# Pairing a minibinder with the edge of a Vibrio N-acetyltransferase

A histidine sits partway along an exposed strand of this target, an N-acetyltransferase from an unclassified Vibrio, with leucines and arginines beyond it. An 89-residue minibinder lies against that strand. Every structure and binding effect described here is computed, and none is measured.

Target sequence: MASPRVLKSQITDITCGENVTIIEPSNVYGCELKDDVFVGPFVENQKNTVIGARSKIQSHTFICEYVTIGSDCFVGHGVMFANDLFKEGKPDPNPESWGRTLIADNVTIGSNATLPETKSGQVLSDTLISCHLLRDLRRVP

Starting binder: GETITMLITLHPKLNDDGTLDIYWEAPSKDGEEALWSVRPKADRKEGTVTLTFTNEDDPSDVWETTLPLEEFDRMVHMMFPGKKYKLED

Predicted complex (target, then binder):
Amino acid sequence: MASPRVLKSQITDITCGENVTIIEPSNVYGCELKDDVFVGPFVENQKNTVIGARSKIQSHTFICEYVTIGSDCFVGHGVMFANDLFKEGKPDPNPESWGRTLIADNVTIGSNATLPETKSGQVLSDTLISCHLLRDLRRVP
Amino acid sequence: GETITMLITLHPKLNDDGTLDIYWEAPSKDGEEALWSVRPKADRKEGTVTLTFTNEDDPSDVWETTLPLEEFDRMVHMMFPGKKYKLED
Repeated sequence: MASPRVLKSQITDITCGENVTIIEPSNVYGCELKDDVFVGPFVENQKNTVIGARSKIQSHTFICEYVTIGSDCFVGHGVMFANDLFKEGKPDPNPESWGRTLIADNVTIGSNATLPETKSGQVLSDTLISCHLLRDLRRVP
Repeated sequence: GETITMLITLHPKLNDDGTLDIYWEAPSKDGEEALWSVRPKADRKEGTVTLTFTNEDDPSDVWETTLPLEEFDRMVHMMFPGKKYKLED
């Protein structure tokens, strides 16, 4: 009877500020976590990401490469960040072609959100950067 | 006009001459997905930037929001580190 090789989740190569908390099990590596950041369990937080001070990442959230989250953010449970646009109907192995996502300061992202959102209709296929901010919008008469 | 709070997703491009082209994909007032041009305009006396969102297919379909200039500047710097940009006032 074969047995699987079992590897532990890794919390490695982290640049962190003061009072950072990471709840195991989580896979958090190659990233920067500013002061007072909280990372809940069952989180994947990939390399080349930045989490701003006092931000909280709730359980089961996936943070792909090239995500920058501002300060004082709340990222709910099971949020999915994606950076592969699948322009040729398959994953593109070149990291330079991956999308970049910025979450501005003071943003709350509800549980089970996917960022950037997939929309029906026409999408701007040439933009590599999305910036997400929480704002009060007013209709102009 | 009504005010709603929402998470907006901006798609910025910084041109070689330092101008910003900013787009937003969101439903029109009729509910159809639309492309919106987003024009930032500073009020340096008040220290604010107003973003005006205009539906490219219906110029009467307009939203706006105002945020601190320093917050807008920080966002642009995070998106385009080390780059200079122009902000109309």

The binder's first strand pairs with the target from Cys131 to Arg139, passing the histidine, His132. Its fifth strand meets Arg135 to Val140, and its helix rests near Leu102 and Ile129. Below, mutated residues are always the binder's, and the partners they contact are the target's. Each candidate is made from the running best and compared with it.

## The arginine-rich end and the paired strands

What happens with Asp61 to Arg and Glu71 to Pro, when Asp61 forms a salt bridge with Arg139 and Glu71 only grazes Arg135? Predicted binding is reduced. Arg61 hardly reaches Arg139, Pro71 has no lasting partner, and the binder's helix loses contacts with Asp105 and Leu102. The broken charge pair and a proline in the helix are both plausible causes.

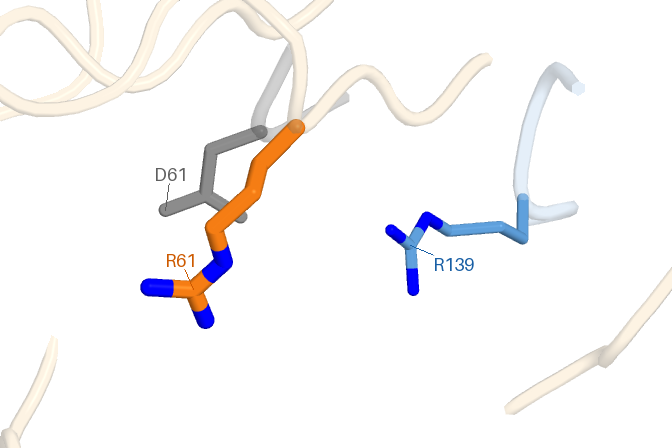
Asp61 to Arg beside target Arg139, with the old side chain gray, the new one orange and the target blue. Only one of the repeated predictions is pictured each time, with dashes for its possible hydrogen bonds; the text counts only contacts that most of the models share.

Can the binder take Leu10 to Met, Glu64 to Asp, Glu71 to Asn and Met75 to Glu together? Leu10 pairs its backbone with Cys131 and, like Met75, touches Leu133. Glu64 pairs with Arg138 and touches Val140, while Glu71 skims Arg135. The predicted effect is strongly negative, and no reliable pose emerges. Placing the charge of Glu75 against a leucine may contribute.

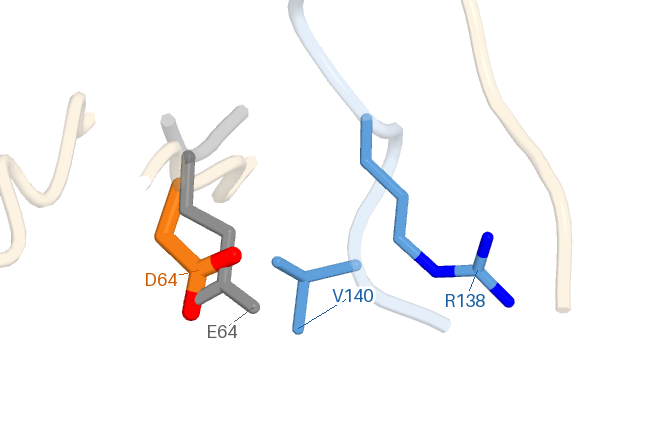
Glu64 to Asp near target Arg138 and Val140, with the variant overlaid on the earlier pose.

How do Glu2 to Arg and Leu7 to Tyr fare, given that Glu2 pairs with Arg139 and Leu7 rests on Val107, His132 and Leu133? Predicted affinity is lower. Arg2 keeps the backbone bond. Tyr7 touches Val107 and Leu134 and hydrogen-bonds to the Thr108 backbone, but leaves His132 and Leu133. That shift may be costly, as may adding positive charge near Arg139.

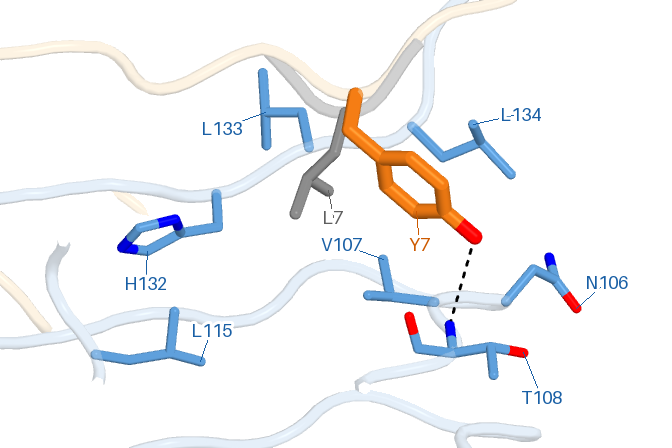
Leu7 to Tyr among target Val107, Thr108, His132, Leu133 and Leu134.

## The helix patch and the first strand

What comes of Lys29 to Arg, in a loop that brushes Arg139, and Met79 to Leu, on the helix over Leu102, Ile129 and Cys131? Predicted binding is improved, and this candidate becomes the running best. Leu79 keeps those partners and adds Arg100, while the binder's Leu10 shifts from Leu133 onto the Cys131 side chain. Arg29 sits near the like-charged Arg139, so better hydrophobic packing seems the likelier explanation.

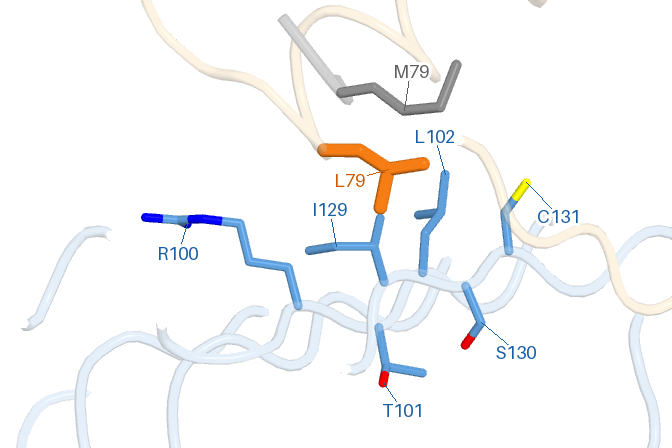
Met79 to Leu against target Arg100, Leu102, Ile129 and Cys131.

What about Ile4 to Met, Met6 to Gly, His11 to Tyr and Glu64 to Leu? Ile4 and Met6 pair with Leu137 and Arg135 respectively, Met6 also touches Leu137, and His11 rests on Leu124. Glu64 touches Val140 and holds Arg138 by a backbone bond and, in this pose, a salt bridge. Predicted affinity is higher, and all four mutations carry forward. The backbone bonds survive, and Met4 takes up the Leu137 packing that Gly6 cannot supply. Tyr11 extends to Pro116 and Ser130, and Leu64 keeps Val140 without the salt bridge. The larger ring may help, though no mutation is tested alone.

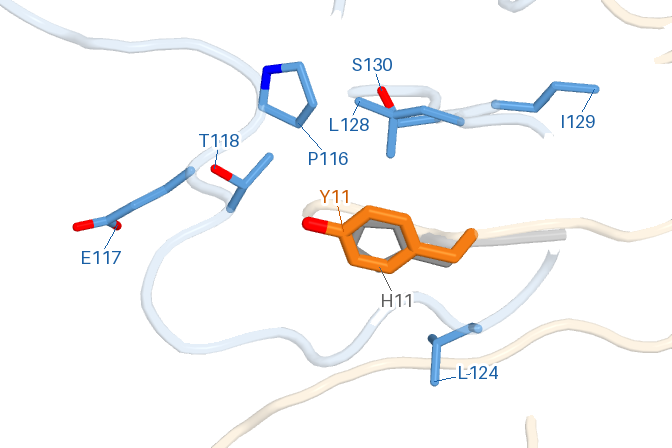
His11 to Tyr near target Pro116, Leu124 and Ser130.

How does the interface respond to Ile8 to Phe, Thr9 to Asp, Leu67 to Tyr and Met78 to Glu? Ile8 pairs with Leu133 and nestles against it, Arg135 and Leu137. Thr9 hydrogen-bonds to His132, Leu67 grazes Arg135, and Met78 covers Leu102. Predicted binding is sharply reduced, with no trustworthy placement of the binder. Crowding by Phe8 or a charge against Leu102 could each be responsible.

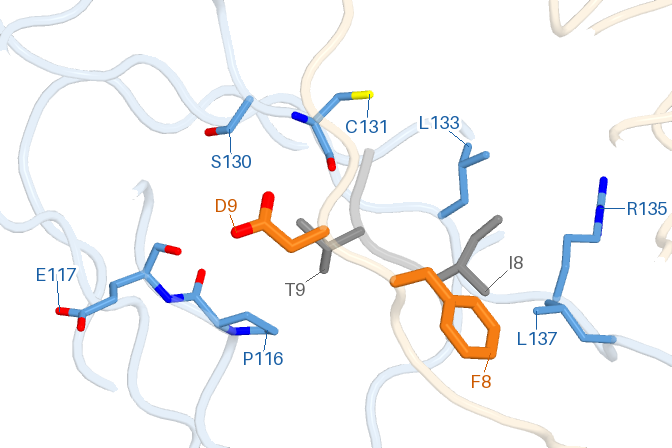
Ile8 to Phe and Thr9 to Asp near target Cys131, Leu133, Arg135 and Leu137.

## Around the histidine

Where do Leu7 to Arg and Tyr23 to Leu lead, with Leu7 on Val107, His132 and Leu133, and Tyr23 on Leu124? The predicted effect is positive, and both mutations join the running best. Arg7 lies along Val107 and Ile109, hydrogen-bonds to His132 and forms a salt bridge with Glu117. Leu23 only skims Gln122 and Val123, and the binder's Tyr11 moves from Leu124 to Val123. Arginine probably suits this spot because its stem covers hydrophobic residues while its tip reaches polar ones.

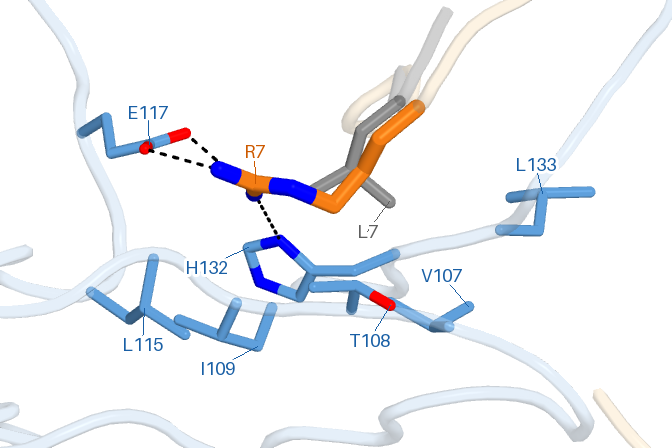
Leu7 to Arg among target Val107, Ile109, Glu117 and His132.

What follows from Arg7 to Glu, Asp61 to Glu, Leu64 to Ile and Phe80 to Val? Arg7 and Asp61 form salt bridges with Glu117 and Arg139, Leu64 pairs with Arg138 and touches Val140, and Phe80 covers Ile129. Predicted affinity is much lower, and the pose becomes uncertain. Repulsion between Glu7 and the target's Glu117 is a reasonable suspect.

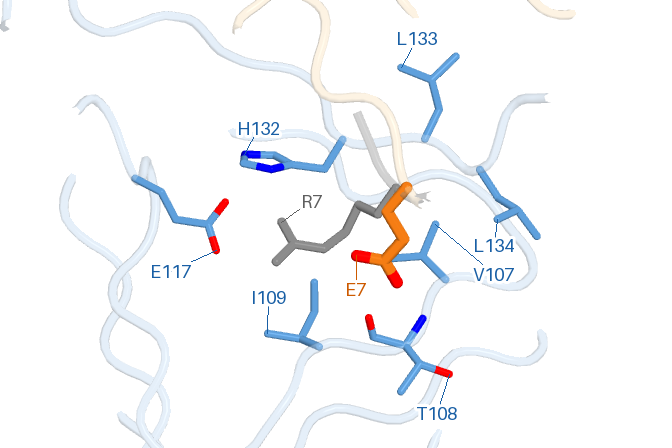
Arg7 to Glu near target Glu117 and His132, with the variant overlaid on the earlier pose.

What do Thr5 to Phe and Tyr11 to Ser do, when Thr5 hydrogen-bonds to Asp136 and Tyr11 lies on Pro116, Val123 and Ser130? They have a large negative predicted effect. Phe5 finds no stable partner, Ser11 merely brushes Leu124, and the binder's Arg7 loses its bond to His132. Giving up both a hydroxyl bond and a broad ring contact probably loosens the strand.

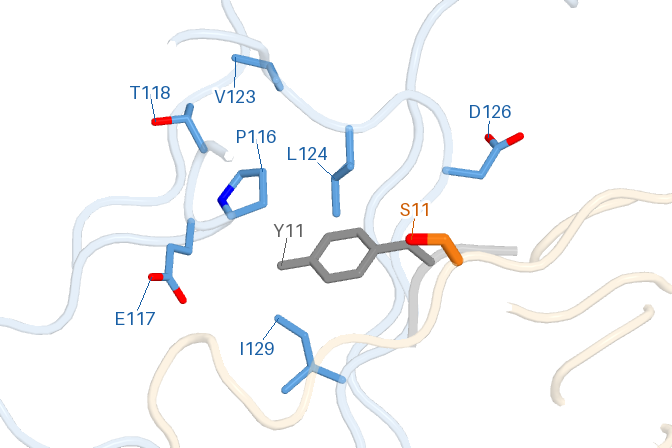
Tyr11 to Ser near target Pro116, Val123 and Leu124.

And Thr5 to Val, Arg7 to Gly, Asp61 to Ala and Leu64 to Gln? The old residues engage, in order, Asp136, the His132 and Glu117 region, Arg139, and Arg138 with Val140. Predicted binding is greatly reduced. Gln64 retains the contacts of leucine, but Val5 touches Asp136 without a hydrogen bond, and Gly7 and Ala61 scarcely reach the target. The loss of both salt bridges likely accounts for much of this.

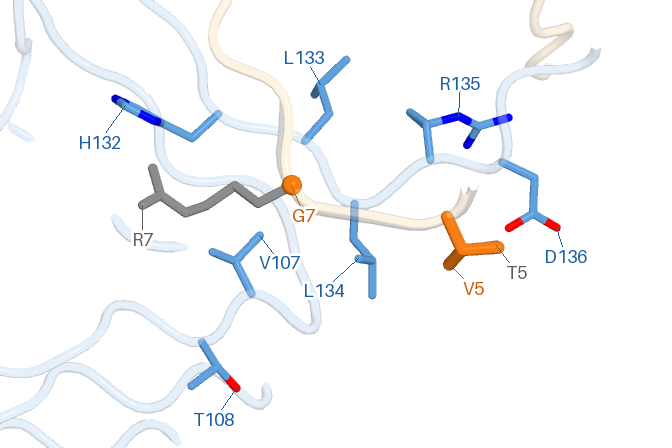
Arg7 to Gly and Thr5 to Val near target Val107, His132, Leu134 and Asp136.

## Beside Leu137 and Arg139

What is the effect of Met4 to Leu and Arg29 to Ser, where Met4 pairs with and packs against Leu137, and Arg29 leans on Arg139? Predicted binding is essentially unchanged, and the running best stays. Leu4 keeps only the backbone bond, and Ser29 has little contact with Arg139. Neither old side chain looks essential, although lost packing and relieved repulsion could offset each other.

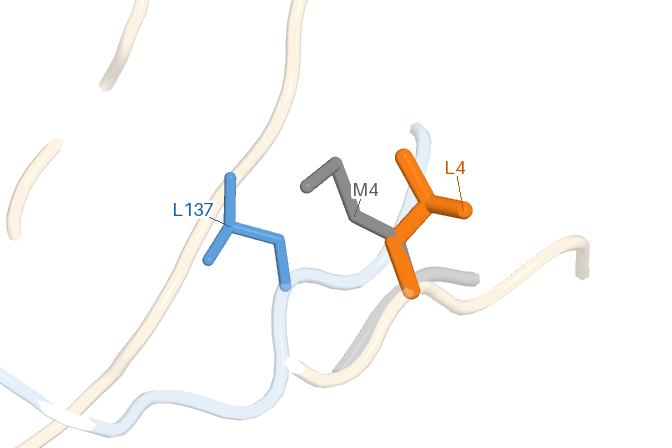
Met4 to Leu beside target Leu137.

How does a candidate with Glu2 to Met, Val62 to Asn, Leu67 to Phe and Phe80 to Tyr compare? Glu2 now holds Arg139 by both backbone and salt bridge, Val62 pairs with Val140, Leu67 skims Arg135, and Phe80 rests on Ile129. Its predicted affinity is far lower. Met2 keeps only the backbone bond, Asn62 and Tyr80 keep their partners, and Phe67 gains Leu133 and Arg135. Elsewhere, the binder's Arg7, Ile8 and Pro12 lose contacts with His132, Leu137 and Ile129. The lost salt bridge may matter, and the new ring at 67 may disturb the first strand.

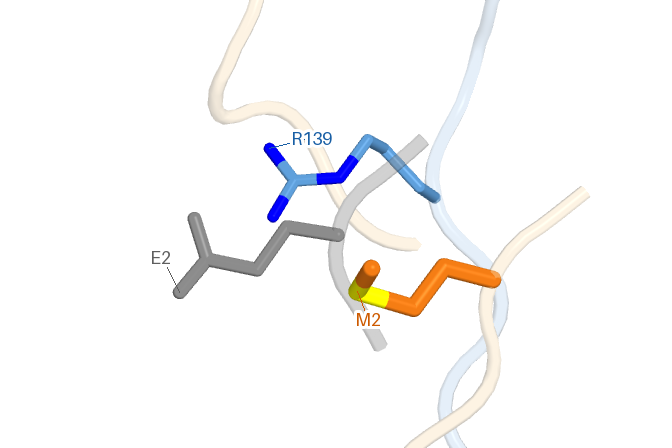
Glu2 to Met beside target Arg139, with the old binder overlaid on the new pose.

## Around Cys131 and Ile129

What results from Met4 to Ile and Leu10 to Trp, at residues that pair with and touch Leu137 and Cys131 respectively? The predicted effect is heavily negative, leaving no dependable pose. Since the starting binder has Ile4, the bulk of Trp10 is the likelier cause.

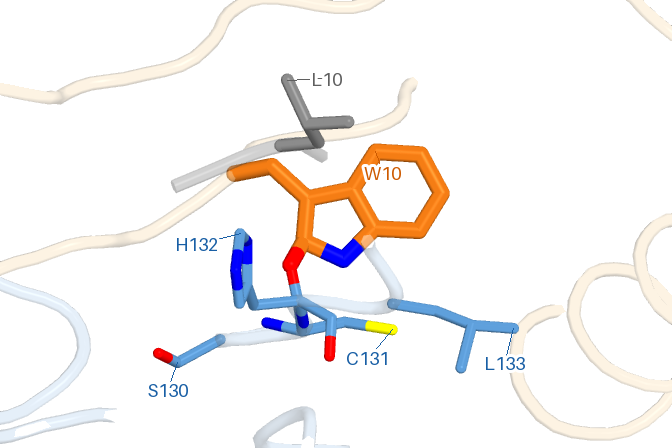
Leu10 to Trp near target Cys131 and Leu133.

How do Leu10 to Ser and Leu79 to Ile play out, given that both leucines touch Cys131 and Leu79 also meets Arg100 and Ile129? Predicted binding is markedly reduced, and the binder cannot be placed with confidence. Serine may leave a gap, and isoleucine, branched close to the backbone, may fit the helix poorly.

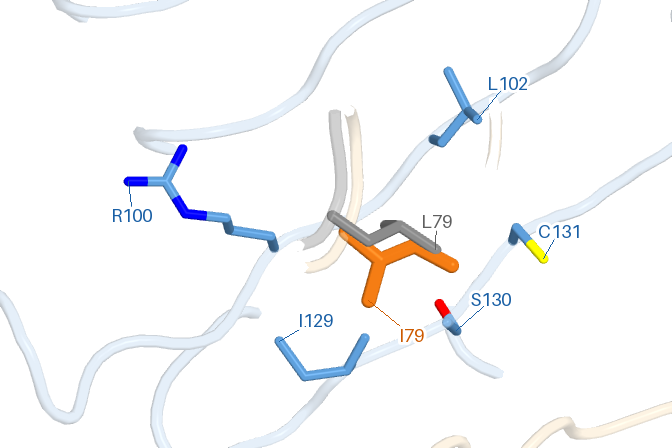
Leu79 to Ile near target Arg100, Ile129 and Cys131, with the variant overlaid on the earlier pose.

What of Thr9 to Phe and Leu67 to Ile, where Thr9 hydrogen-bonds to His132 and Leu67 just reaches Arg135? Much lower predicted affinity results, without a credible pose. Phenylalanine cannot make the threonine's side-chain bond and may crowd the histidine, though Ile67 could also contribute.

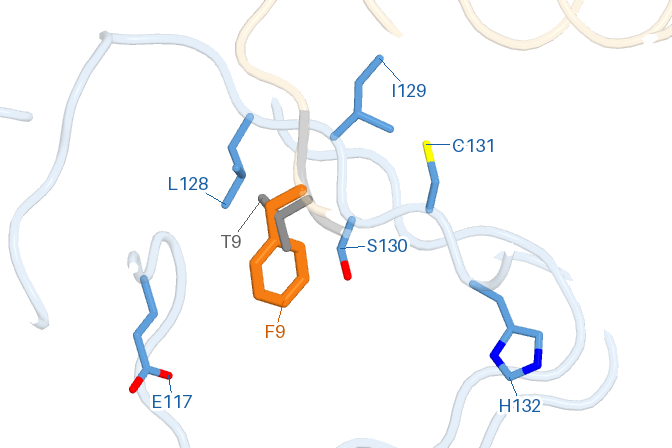
Thr9 to Phe near target Ser130 and His132.

What happens with Tyr11 to Phe and Leu79 to Phe, when Tyr11 covers Pro116, Val123 and Ser130, and Leu79 covers Arg100, Ile129 and Cys131? The predicted effect is large and negative, and no convincing pose is found. A ring at 79 may be too bulky, or the tyrosine hydroxyl may matter in a way its contacts do not show.

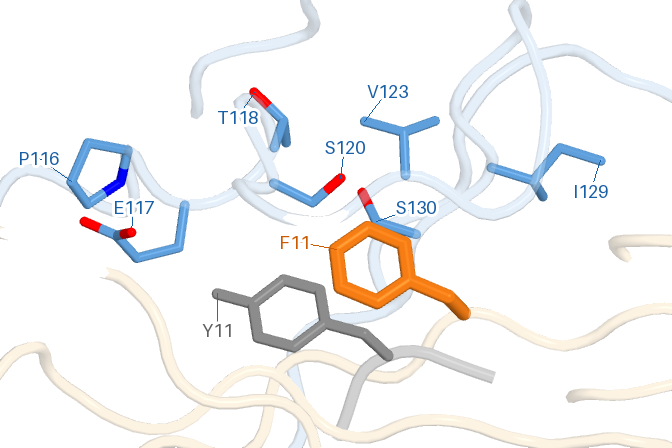
Tyr11 to Phe near target Pro116, Val123 and Ser130.

## What the target wants from a binder

The best design overall is the one made by Leu7 to Arg and Tyr23 to Leu. It also carries Ile4 to Met, Met6 to Gly, His11 to Tyr, Lys29 to Arg, Glu64 to Leu and Met79 to Leu. Its modelled interface is confident, and its predicted binding is greatly improved over the start.

Final binder: GETMTGRITLYPKLNDDGTLDILWEAPSRDGEEALWSVRPKADRKEGTVTLTFTNEDDPSDVWLTTLPLEEFDRMVHMLFPGKKYKLED

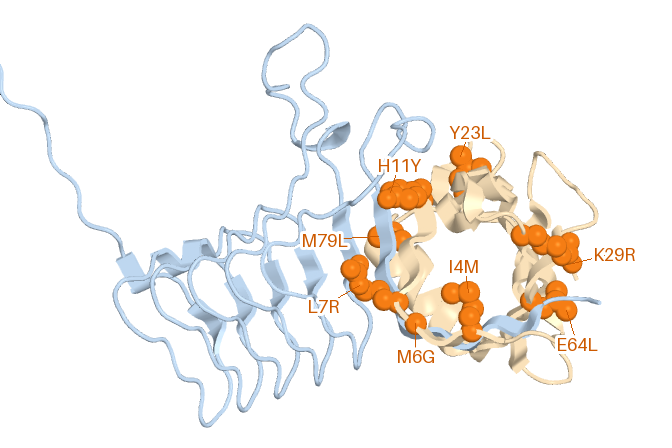
The final complex, with the target pale blue, the binder pale orange and side chains that differ from the start as orange spheres.

The predictions favor backbone pairing from binder positions 2, 4, 6, 8 and 10, backed by 62 and 64. Along the first strand, they favor threonines at 5 and 9 for the target's Asp136 and His132, arginine at 7 for Glu117, and tyrosine at 11 over Pro116. Medium-sized hydrophobic side chains suit binder positions 8, 10, 75, 78 and 79, facing the target's Leu102, Ile129, Cys131, Leu133 and Leu137. The binder's Glu2 and Asp61 complement the target's Arg139, while positions 4 and 29 appear more forgiving.

Because mutations always come in groups, each preference is an inference. The predictions argue against charges on the helix's hydrophobic face, aromatic rings at binder positions 8, 9, 10 and 79, an acid at 7, and very small side chains at 7, 10 or 11.